The target is the antitoxin Xre/MbcA/ParS toxin-binding domain-containing protein from Novosphingobium.

Target sequence: MSADEQDDAQPKRPFFRSRANTPKLPQDRAKRQGRVTSLAFSLLGGRDPAIDFLNTFNASLGGRPLDVAMADEEGLGQVMSAIRLLAMPPHGAKQ

Starting binder sequence: NNKDKDKDKDKDKEIEKNLKIFKEVALKDAKELIPNPDEKLLKEIKDFIEIQAKIFKAWLKSQ

Co-folded model of the target and the binder:
Amino acid sequence: MSADEQDDAQPKRPFFRSRANTPKLPQDRAKRQGRVTSLAFSLLGGRDPAIDFLNTFNASLGGRPLDVAMADEEGLGQVMSAIRLLAMPPHGAKQ
Amino acid sequence: NNKDKDKDKDKDKEIEKNLKIFKEVALKDAKELIPNPDEKLLKEIKDFIEIQAKIFKAWLKSQ
């Protein structure tokens, strides 16, 4: 029985306590780039749309999605949400 | 010239480390988003990751 209250690493949300103290390592940046890259490819319909999105200034994000995702996890979340919105039919479905 | 290659190798080693992490994470996440991809789709994903790796590498070098 895991009655230890310090067992916060359970399958709860990823709001683990050390999240606020996570250092910004170079490999974390590479990891975020990998995640946003894969999502863009999967949802935007292939390599060309994904490259366009990742490298084009996006006013809703306040910058290029590559840069925004590299800044921190909040930026990553914003970029991933933007990709999901682009993958949806924004103005009336797929016509 | 070995000295020029040493300078390039040192920076290239750090960049390659970041690219390896990028590729591993990108492929891992792609498999989560597209479970059980067939060989054709998997090749397309890997080709795309290589293209993005080249772009990311150029970006790192320009920093």

Every structure here, and every verdict on whether binding rises, falls or holds, is computed rather than measured.

Suppose someone swaps in p.Phe22Arg and p.Ile51Trp, one in each binder helix. The starting design, our first incumbent, has no reliable placement on the target, so neither old residue has known contacts. Would that be an upgrade for binding?

Prediction: No, a downgrade. The variant cannot be placed reliably either, so there are no contacts to explain the decline.

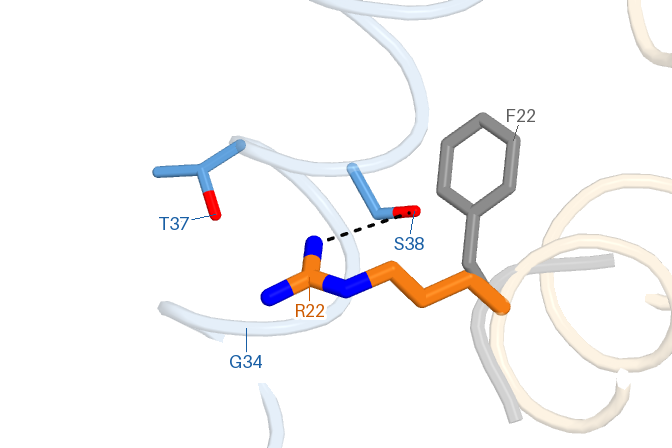
The p.Phe22Arg swap by target Gly34, Thr37 and Ser38, with the old binder overlaid on the new pose (old side chain gray, new orange, target residues blue). Each close-up shows one of several predicted models, with close polar atoms joined by dashes; some don't hold up in repeat predictions, and the text doesn't count them.

Would p.Glu44Val, at a second-helix position with no established partners, be a step backward for this binder?

Prediction: No, more like standing still. Trading an acid for a small hydrophobic group leaves the docking uncertain, and the incumbent stays.

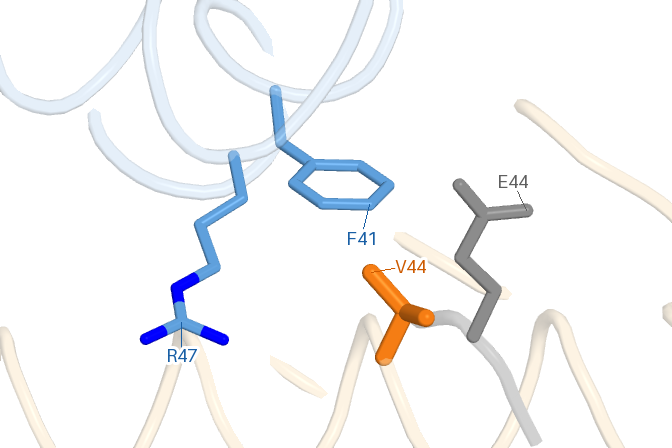
The p.Glu44Val swap with target Phe41 and Arg47.

If p.Asn18Leu and p.Asp29Glu, both at first-helix positions whose contacts are unknown, were the only differences from the incumbent, would binding remain the same?

Prediction: Yes, about the same. No dependable binding mode emerges, and neither swap is kept.

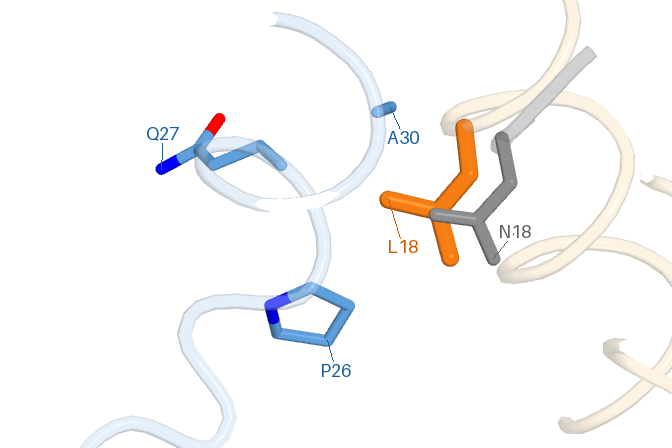
The p.Asn18Leu swap with target Pro26, Gln27 and Ala30.

Would the p.Phe22Trp variant, which enlarges a first-helix ring that has no assigned contacts, bind the target less well than the incumbent?

Prediction: Yes, less well. This swap comes alone, so phenylalanine appears preferable to tryptophan here, though without a trustworthy pose the reason is unclear.

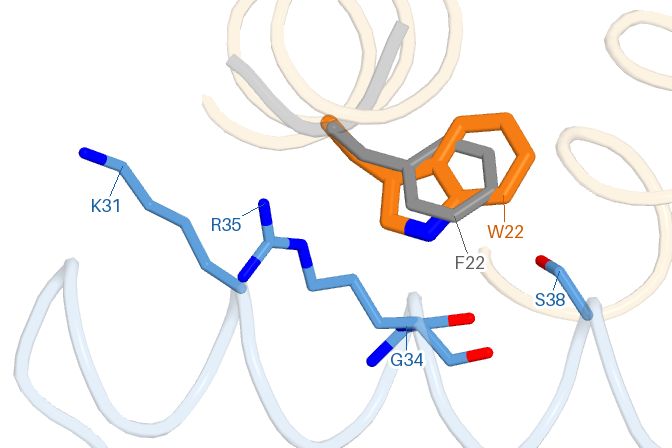
The p.Phe22Trp swap by target Lys31, Gly34, Arg35 and Ser38, with the old binder overlaid on the new pose.

Suppose someone swaps in p.Ile51Thr and p.Gln52Met, second-helix neighbors whose old contacts are undetermined. Would that be an upgrade?

Prediction: Yes, a large upgrade, and the variant becomes the incumbent. The binder now has a credible pose, with its Met52 against target Thr37 and Leu54 and its Thr51 grazing target Ile51. A flexible, nonpolar methionine plausibly suits that patch better than a polar amide, but the two swaps cannot be credited separately.

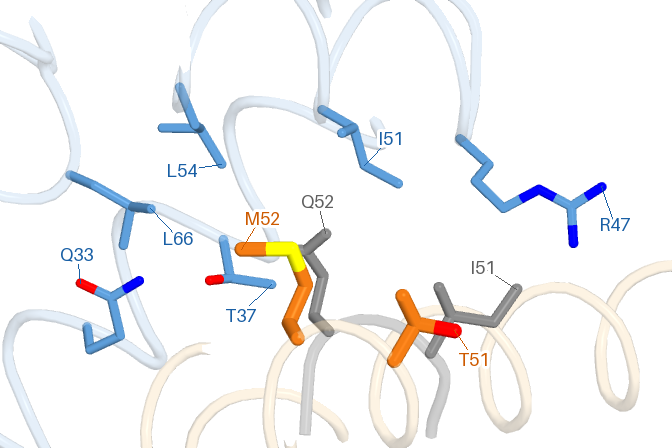
The p.Gln52Met and p.Ile51Thr swaps with target Thr37, Arg47, Ile51 and Leu54.

Binder Ile55, in the second helix, only brushes target Asn55 and Leu66. Would p.Ile55Gln be a step backward?

Prediction: No, a step forward, and the swap is kept. The glutamine hydrogen-bonds to target Asn55, probably giving that amide a partner isoleucine could not supply. Binder Thr51 also gains packing and a hydrogen bond with target Arg47. Binder Leu33 loses contact with target Ser38, and binder Trp59 loses a hydrogen bond to target Asp67.

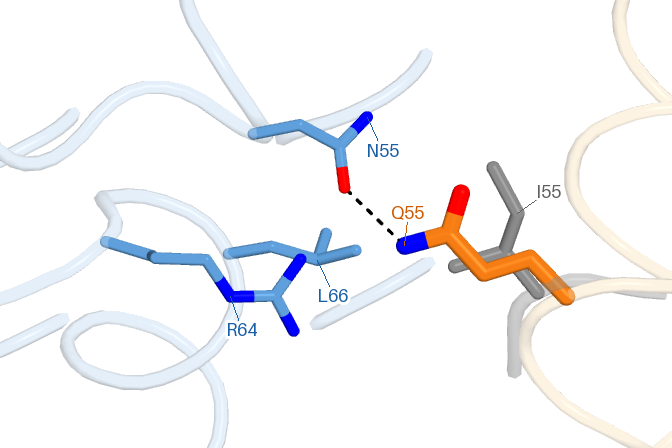
The p.Ile55Gln swap with target Asn55, Arg64 and Leu66.

Binder Ile21 rests against target Gln27, Ala30 and Lys31, and binder Phe56 against target Ala30, Gln33 and Met70. If p.Ile21Asn and p.Phe56Tyr were the only differences from the incumbent, would binding remain the same?

Prediction: No, it would fall sharply, and the pose becomes unreliable. Both swaps add polarity around target Ala30, which may spoil a nonpolar fit, but this variant alone cannot say which matters.

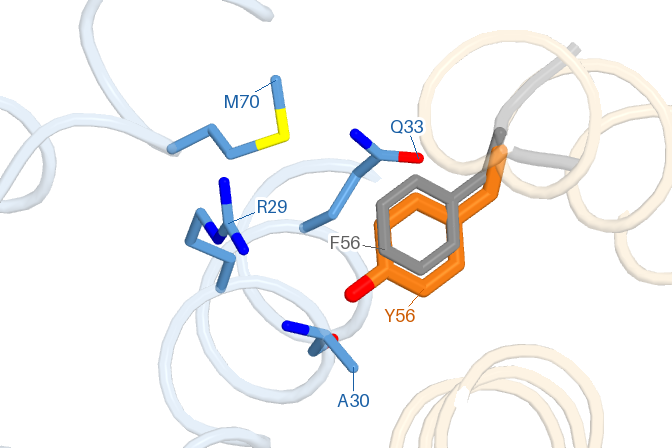
The p.Phe56Tyr swap by target Arg29, Ala30, Gln33 and Met70, with the variant overlaid on the earlier pose.

Binder Val25 meets target Lys31, Gly34 and Arg35, while binder Phe48 nestles among target Thr37, Phe41, Arg47, Ala50 and Ile51. Would a variant with p.Val25Asp and p.Phe48Tyr bind less well than the incumbent?

Prediction: Yes, less well. The tyrosine keeps the ring's partners and adds a hydrogen bond to the backbone of target Thr37, but the aspartate only skims target Lys31 and forms no salt bridge. Binder Thr51 leaves target Arg47, while binder Leu33 regains target Ser38. Losing valine's packing is the likelier cost, although neither swap is isolated.

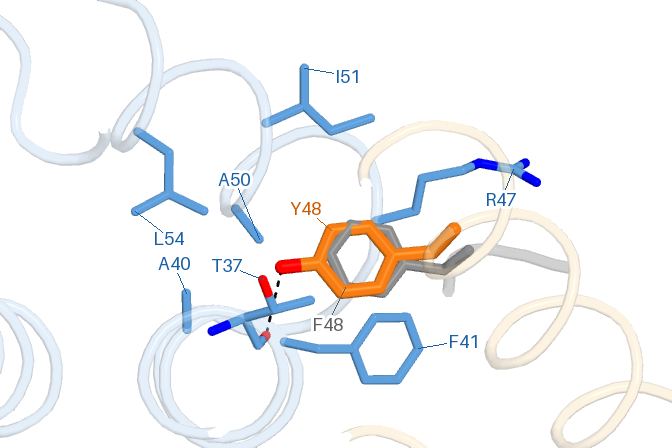
The p.Phe48Tyr swap with target Thr37, Phe41, Arg47, Ala50 and Ile51.

Suppose someone swaps in p.Asn18Leu alone, now that binder Asn18 is seen to touch target Ala30. Would that be an upgrade?

Prediction: No, more of a wash. Leucine keeps that contact and also reaches target Pro26 and Gln27, yet the wider footprint brings no clear benefit. Asparagine stays.

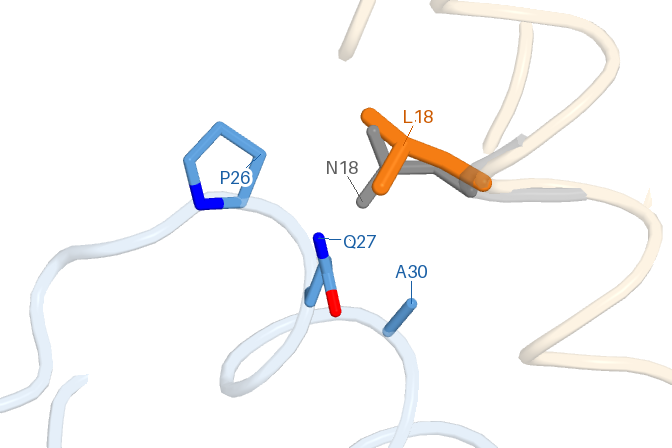
The p.Asn18Leu swap with target Pro26, Gln27 and Ala30.

Binder Lys13, in the first helix, has no lasting contact with the target. Would p.Lys13Arg be a step backward?

Prediction: No, more like standing still. Arginine preserves the charge and likewise finds no partner. Binder Thr51 stops packing against target Arg47 at no evident cost, and the incumbent holds.

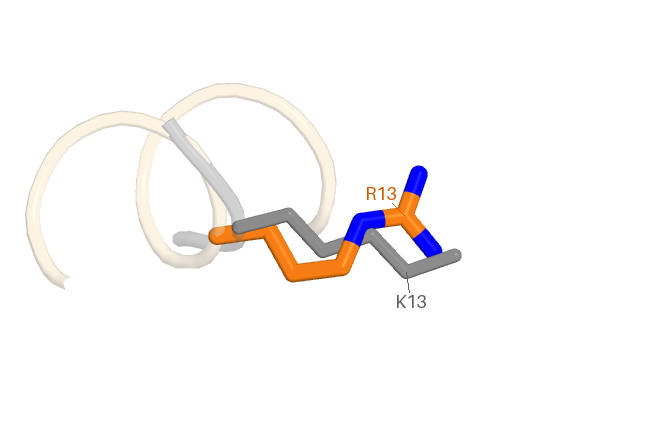
The p.Lys13Arg swap, with no target residue near enough to draw.

Binder Phe22 lies on target Gln33, Gly34 and Thr37, while binder Leu27 just reaches target Ser38. If p.Phe22Trp and p.Leu27Arg were the only differences from the incumbent, would binding remain the same?

Prediction: No, it would drop steeply, with no dependable pose left. Glycine leaves a shallow hollow on the target helix that may fit phenylalanine but not a larger ring. That agrees with the earlier decline for tryptophan alone, though the arginine may contribute too.

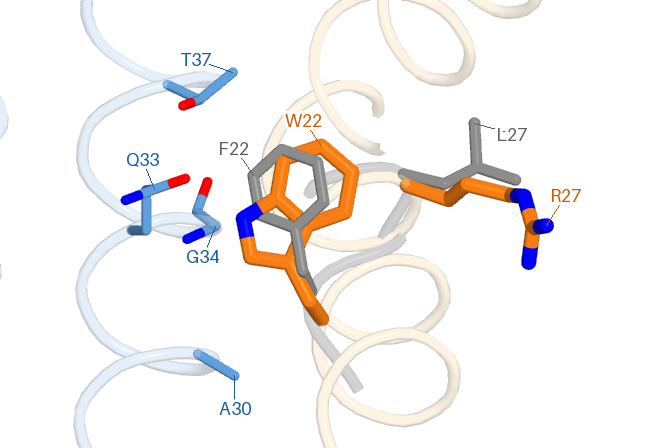
The p.Phe22Trp and p.Leu27Arg swaps by target Ala30, Gln33, Gly34 and Thr37, with the variant overlaid on the earlier pose.

Near the binder's C-terminus, Trp59 leans on target Arg29 and Met70, and Ser62 has no regular partner. Would a variant with p.Trp59Lys and p.Ser62Ala bind less well than the incumbent?

Prediction: No, about as well, and it is not adopted. The lysine still touches target Met70 and forms a salt bridge with target Asp67, but sits near the positive target Arg64. The alanine stays clear, and binder Gln63 gains a hydrogen bond to target Arg29. These gains may simply offset the repulsion and the lost ring.

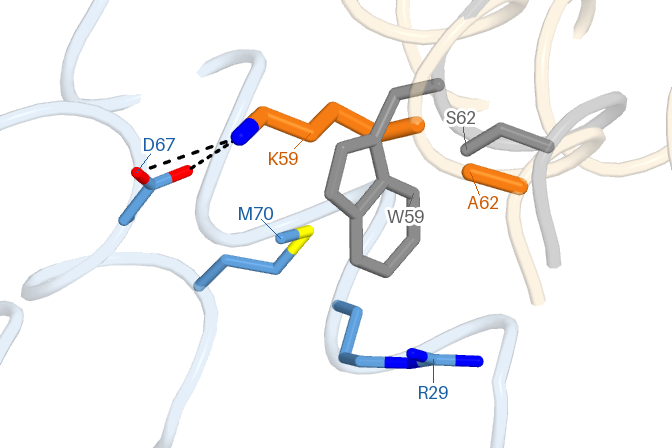
The p.Trp59Lys and p.Ser62Ala swaps with target Arg29, Asp67 and Met70.

Suppose someone swaps in p.Ile45Glu and p.Phe48Arg. Both old second-helix residues press on target Phe41, and the binder's Phe48 also contacts target Thr37, Arg47, Ala50 and Ile51. Would that be an upgrade?

Prediction: No, a severe downgrade, and the binder can no longer be placed with confidence. Burying charges against a largely hydrophobic patch is probably costly, and the new arginine may also repel target Arg47. Each swap's share is unknown.

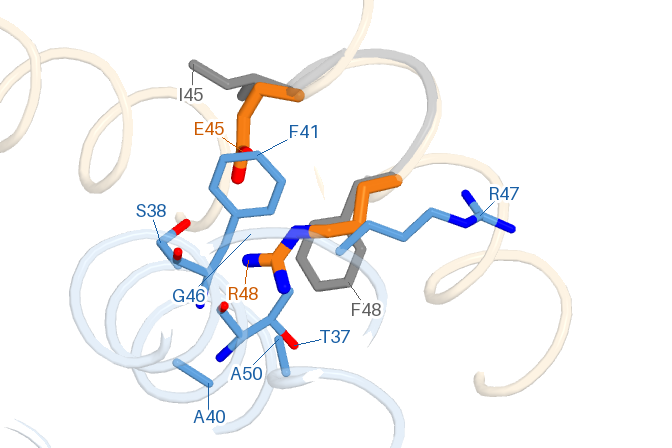
The p.Phe48Arg and p.Ile45Glu swaps by target Thr37, Phe41, Arg47 and Ala50, with the variant overlaid on the earlier pose.

Binder Glu14 grazes target Pro26 and Gln27, and binder Leu27 grazes target Ser38. Would p.Glu14Trp with p.Leu27Tyr be a step backward?

Prediction: No, more like standing still, so neither is kept. The tryptophan finds no stable contact, and the tyrosine is as marginal as the leucine was. Binder Leu33 picks up target Ser38 as binder Thr51 lets go of target Arg47. Large rings seem to add little at these fringe positions.

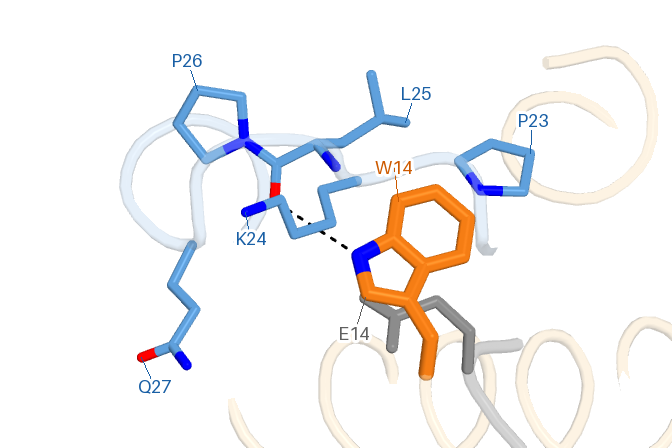
The p.Glu14Trp swap with target Pro23, Lys24, Leu25, Pro26 and Gln27.

Binder Asn18 touches target Ala30, and binder Gln55 hydrogen-bonds to target Asn55. If p.Asn18Thr and p.Gln55Ile were the only differences from the incumbent, would binding remain the same?

Prediction: No, it would decrease greatly. The threonine contacts target Pro26 and Ala30, while the isoleucine merely brushes target Asn55 and Leu66. Packing shifts elsewhere too: binder Phe22 and Phe56 gain target Ala30 and Arg29, respectively, while binder Val25 and Thr51 lose target Arg35 and Arg47. Since glutamine alone helped earlier, losing its hydrogen bond likely explains part of the fall, and threonine may add to it.

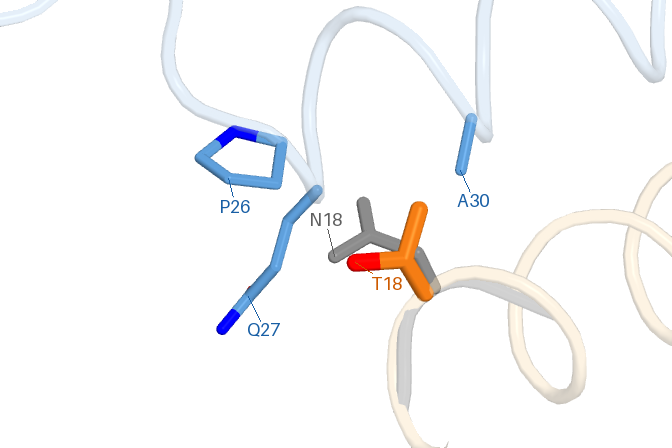
The p.Asn18Thr swap with target Pro26, Gln27 and Ala30.

Binder Phe56 sits against target Ala30, Gln33 and Met70. Would a variant with only p.Phe56Tyr bind less well than the incumbent?

Prediction: No, about as well, and phenylalanine stays. Tyrosine keeps the same partners, so its hydroxyl seems tolerated. This points to p.Ile21Asn as the likely main cause of the earlier collapse when the two were paired.

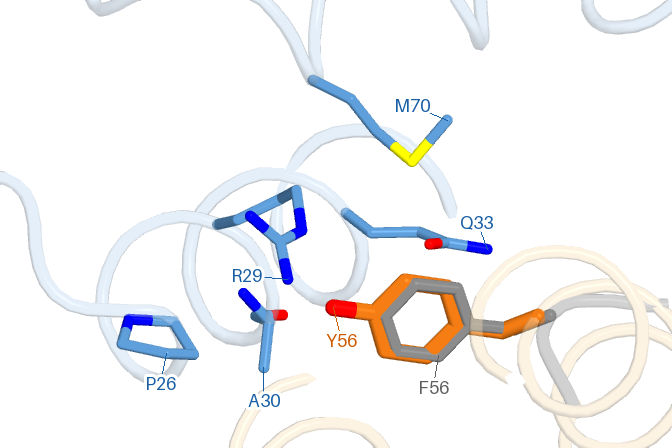
The p.Phe56Tyr swap with target Arg29, Ala30, Gln33 and Met70.

Suppose someone swaps in p.Ala30Phe and p.Trp59Tyr. The binder's Ala30 scarcely reaches target Ser38 and Ser42, and its Trp59 rests on target Arg29 and Met70. Would that be an upgrade?

Prediction: Yes, an upgrade, and this variant becomes the incumbent. The phenylalanine lies against target Ser38 and Phe41, while the tyrosine retains tryptophan's partners and hydrogen-bonds to target Arg29. Binder Leu33 regains target Ser38, although binder Ala26 loses a backbone hydrogen bond to that serine and binder Thr51 no longer packs against target Arg47. Fuller coverage of target Phe41, the new hydrogen bond, or both could account for the gain.

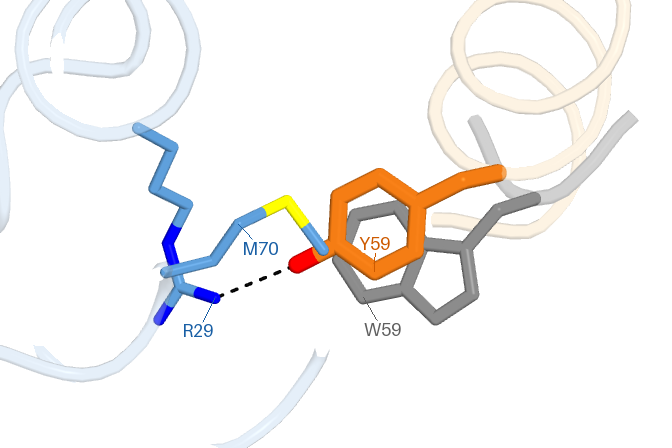
The p.Trp59Tyr swap with target Arg29 and Met70.

Binder Asp10, in the highly charged N-terminal stretch, makes no persistent target contact. Would p.Asp10Ala be a step backward?

Prediction: No, more like standing still. Alanine is equally out of reach, which probably explains why the lost charge matters so little. The swap is not kept.

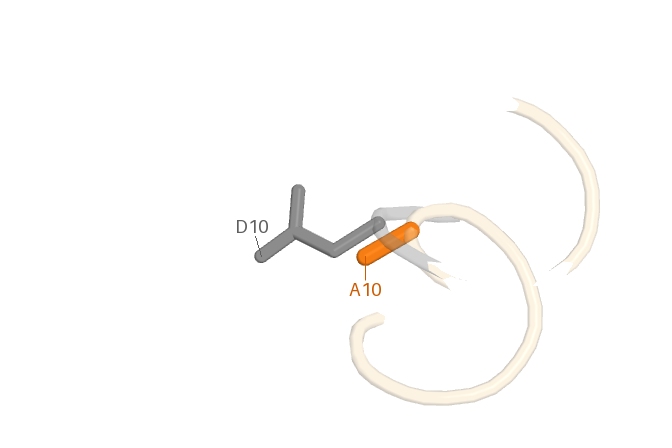
The p.Asp10Ala swap, with no target residue near enough to draw.

The best design overall carries p.Ala30Phe, p.Ile51Thr, p.Gln52Met, p.Ile55Gln and p.Trp59Tyr. It is predicted to bind far better than the start, through a confidently modelled interface.

Final binder sequence: NNKDKDKDKDKDKEIEKNLKIFKEVALKDFKELIPNPDEKLLKEIKDFIETMAKQFKAYLKSQ

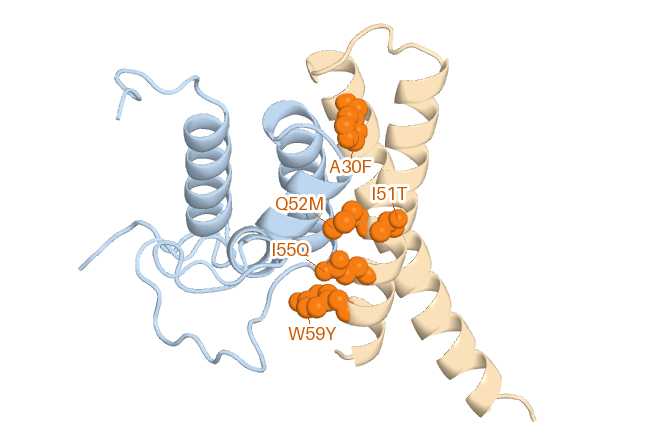
The final complex, with the target pale blue, the binder pale orange and side chains that differ from the start as orange spheres.

For this target, the predictions favor nonpolar side chains along its helix from Gln27 to Ser42. On the binder's first helix, Ile21 and Val25 lie against the stretch around target Lys31, while Phe22 and the small Ala26 cover target Gly34. Target Phe41 is surrounded by binder Phe30, Ile34, Leu41, Ile45 and Phe48, with binder Leu33 alongside on target Ser38, Leu39 and Ser42. Binder Met52 covers target Thr37, and either phenylalanine or tyrosine at binder position 56 reaches target Met70.

Polar groups are favored where they find a partner, most clearly binder Gln55 with target Asn55, and perhaps binder Tyr59 with target Arg29. Binder Asn18 hydrogen-bonds to the backbone of target Gln27 in the final model, though leucine did about as well there earlier.

The predictions argue against tryptophan at binder position 22 and isoleucine at 55. On the evidence of paired swaps, they also discourage polar or charged replacements at 21 and 25, and charges at 45 and 48. The swaps tried at peripheral binder positions 10, 13 and 14 bring no expected gain.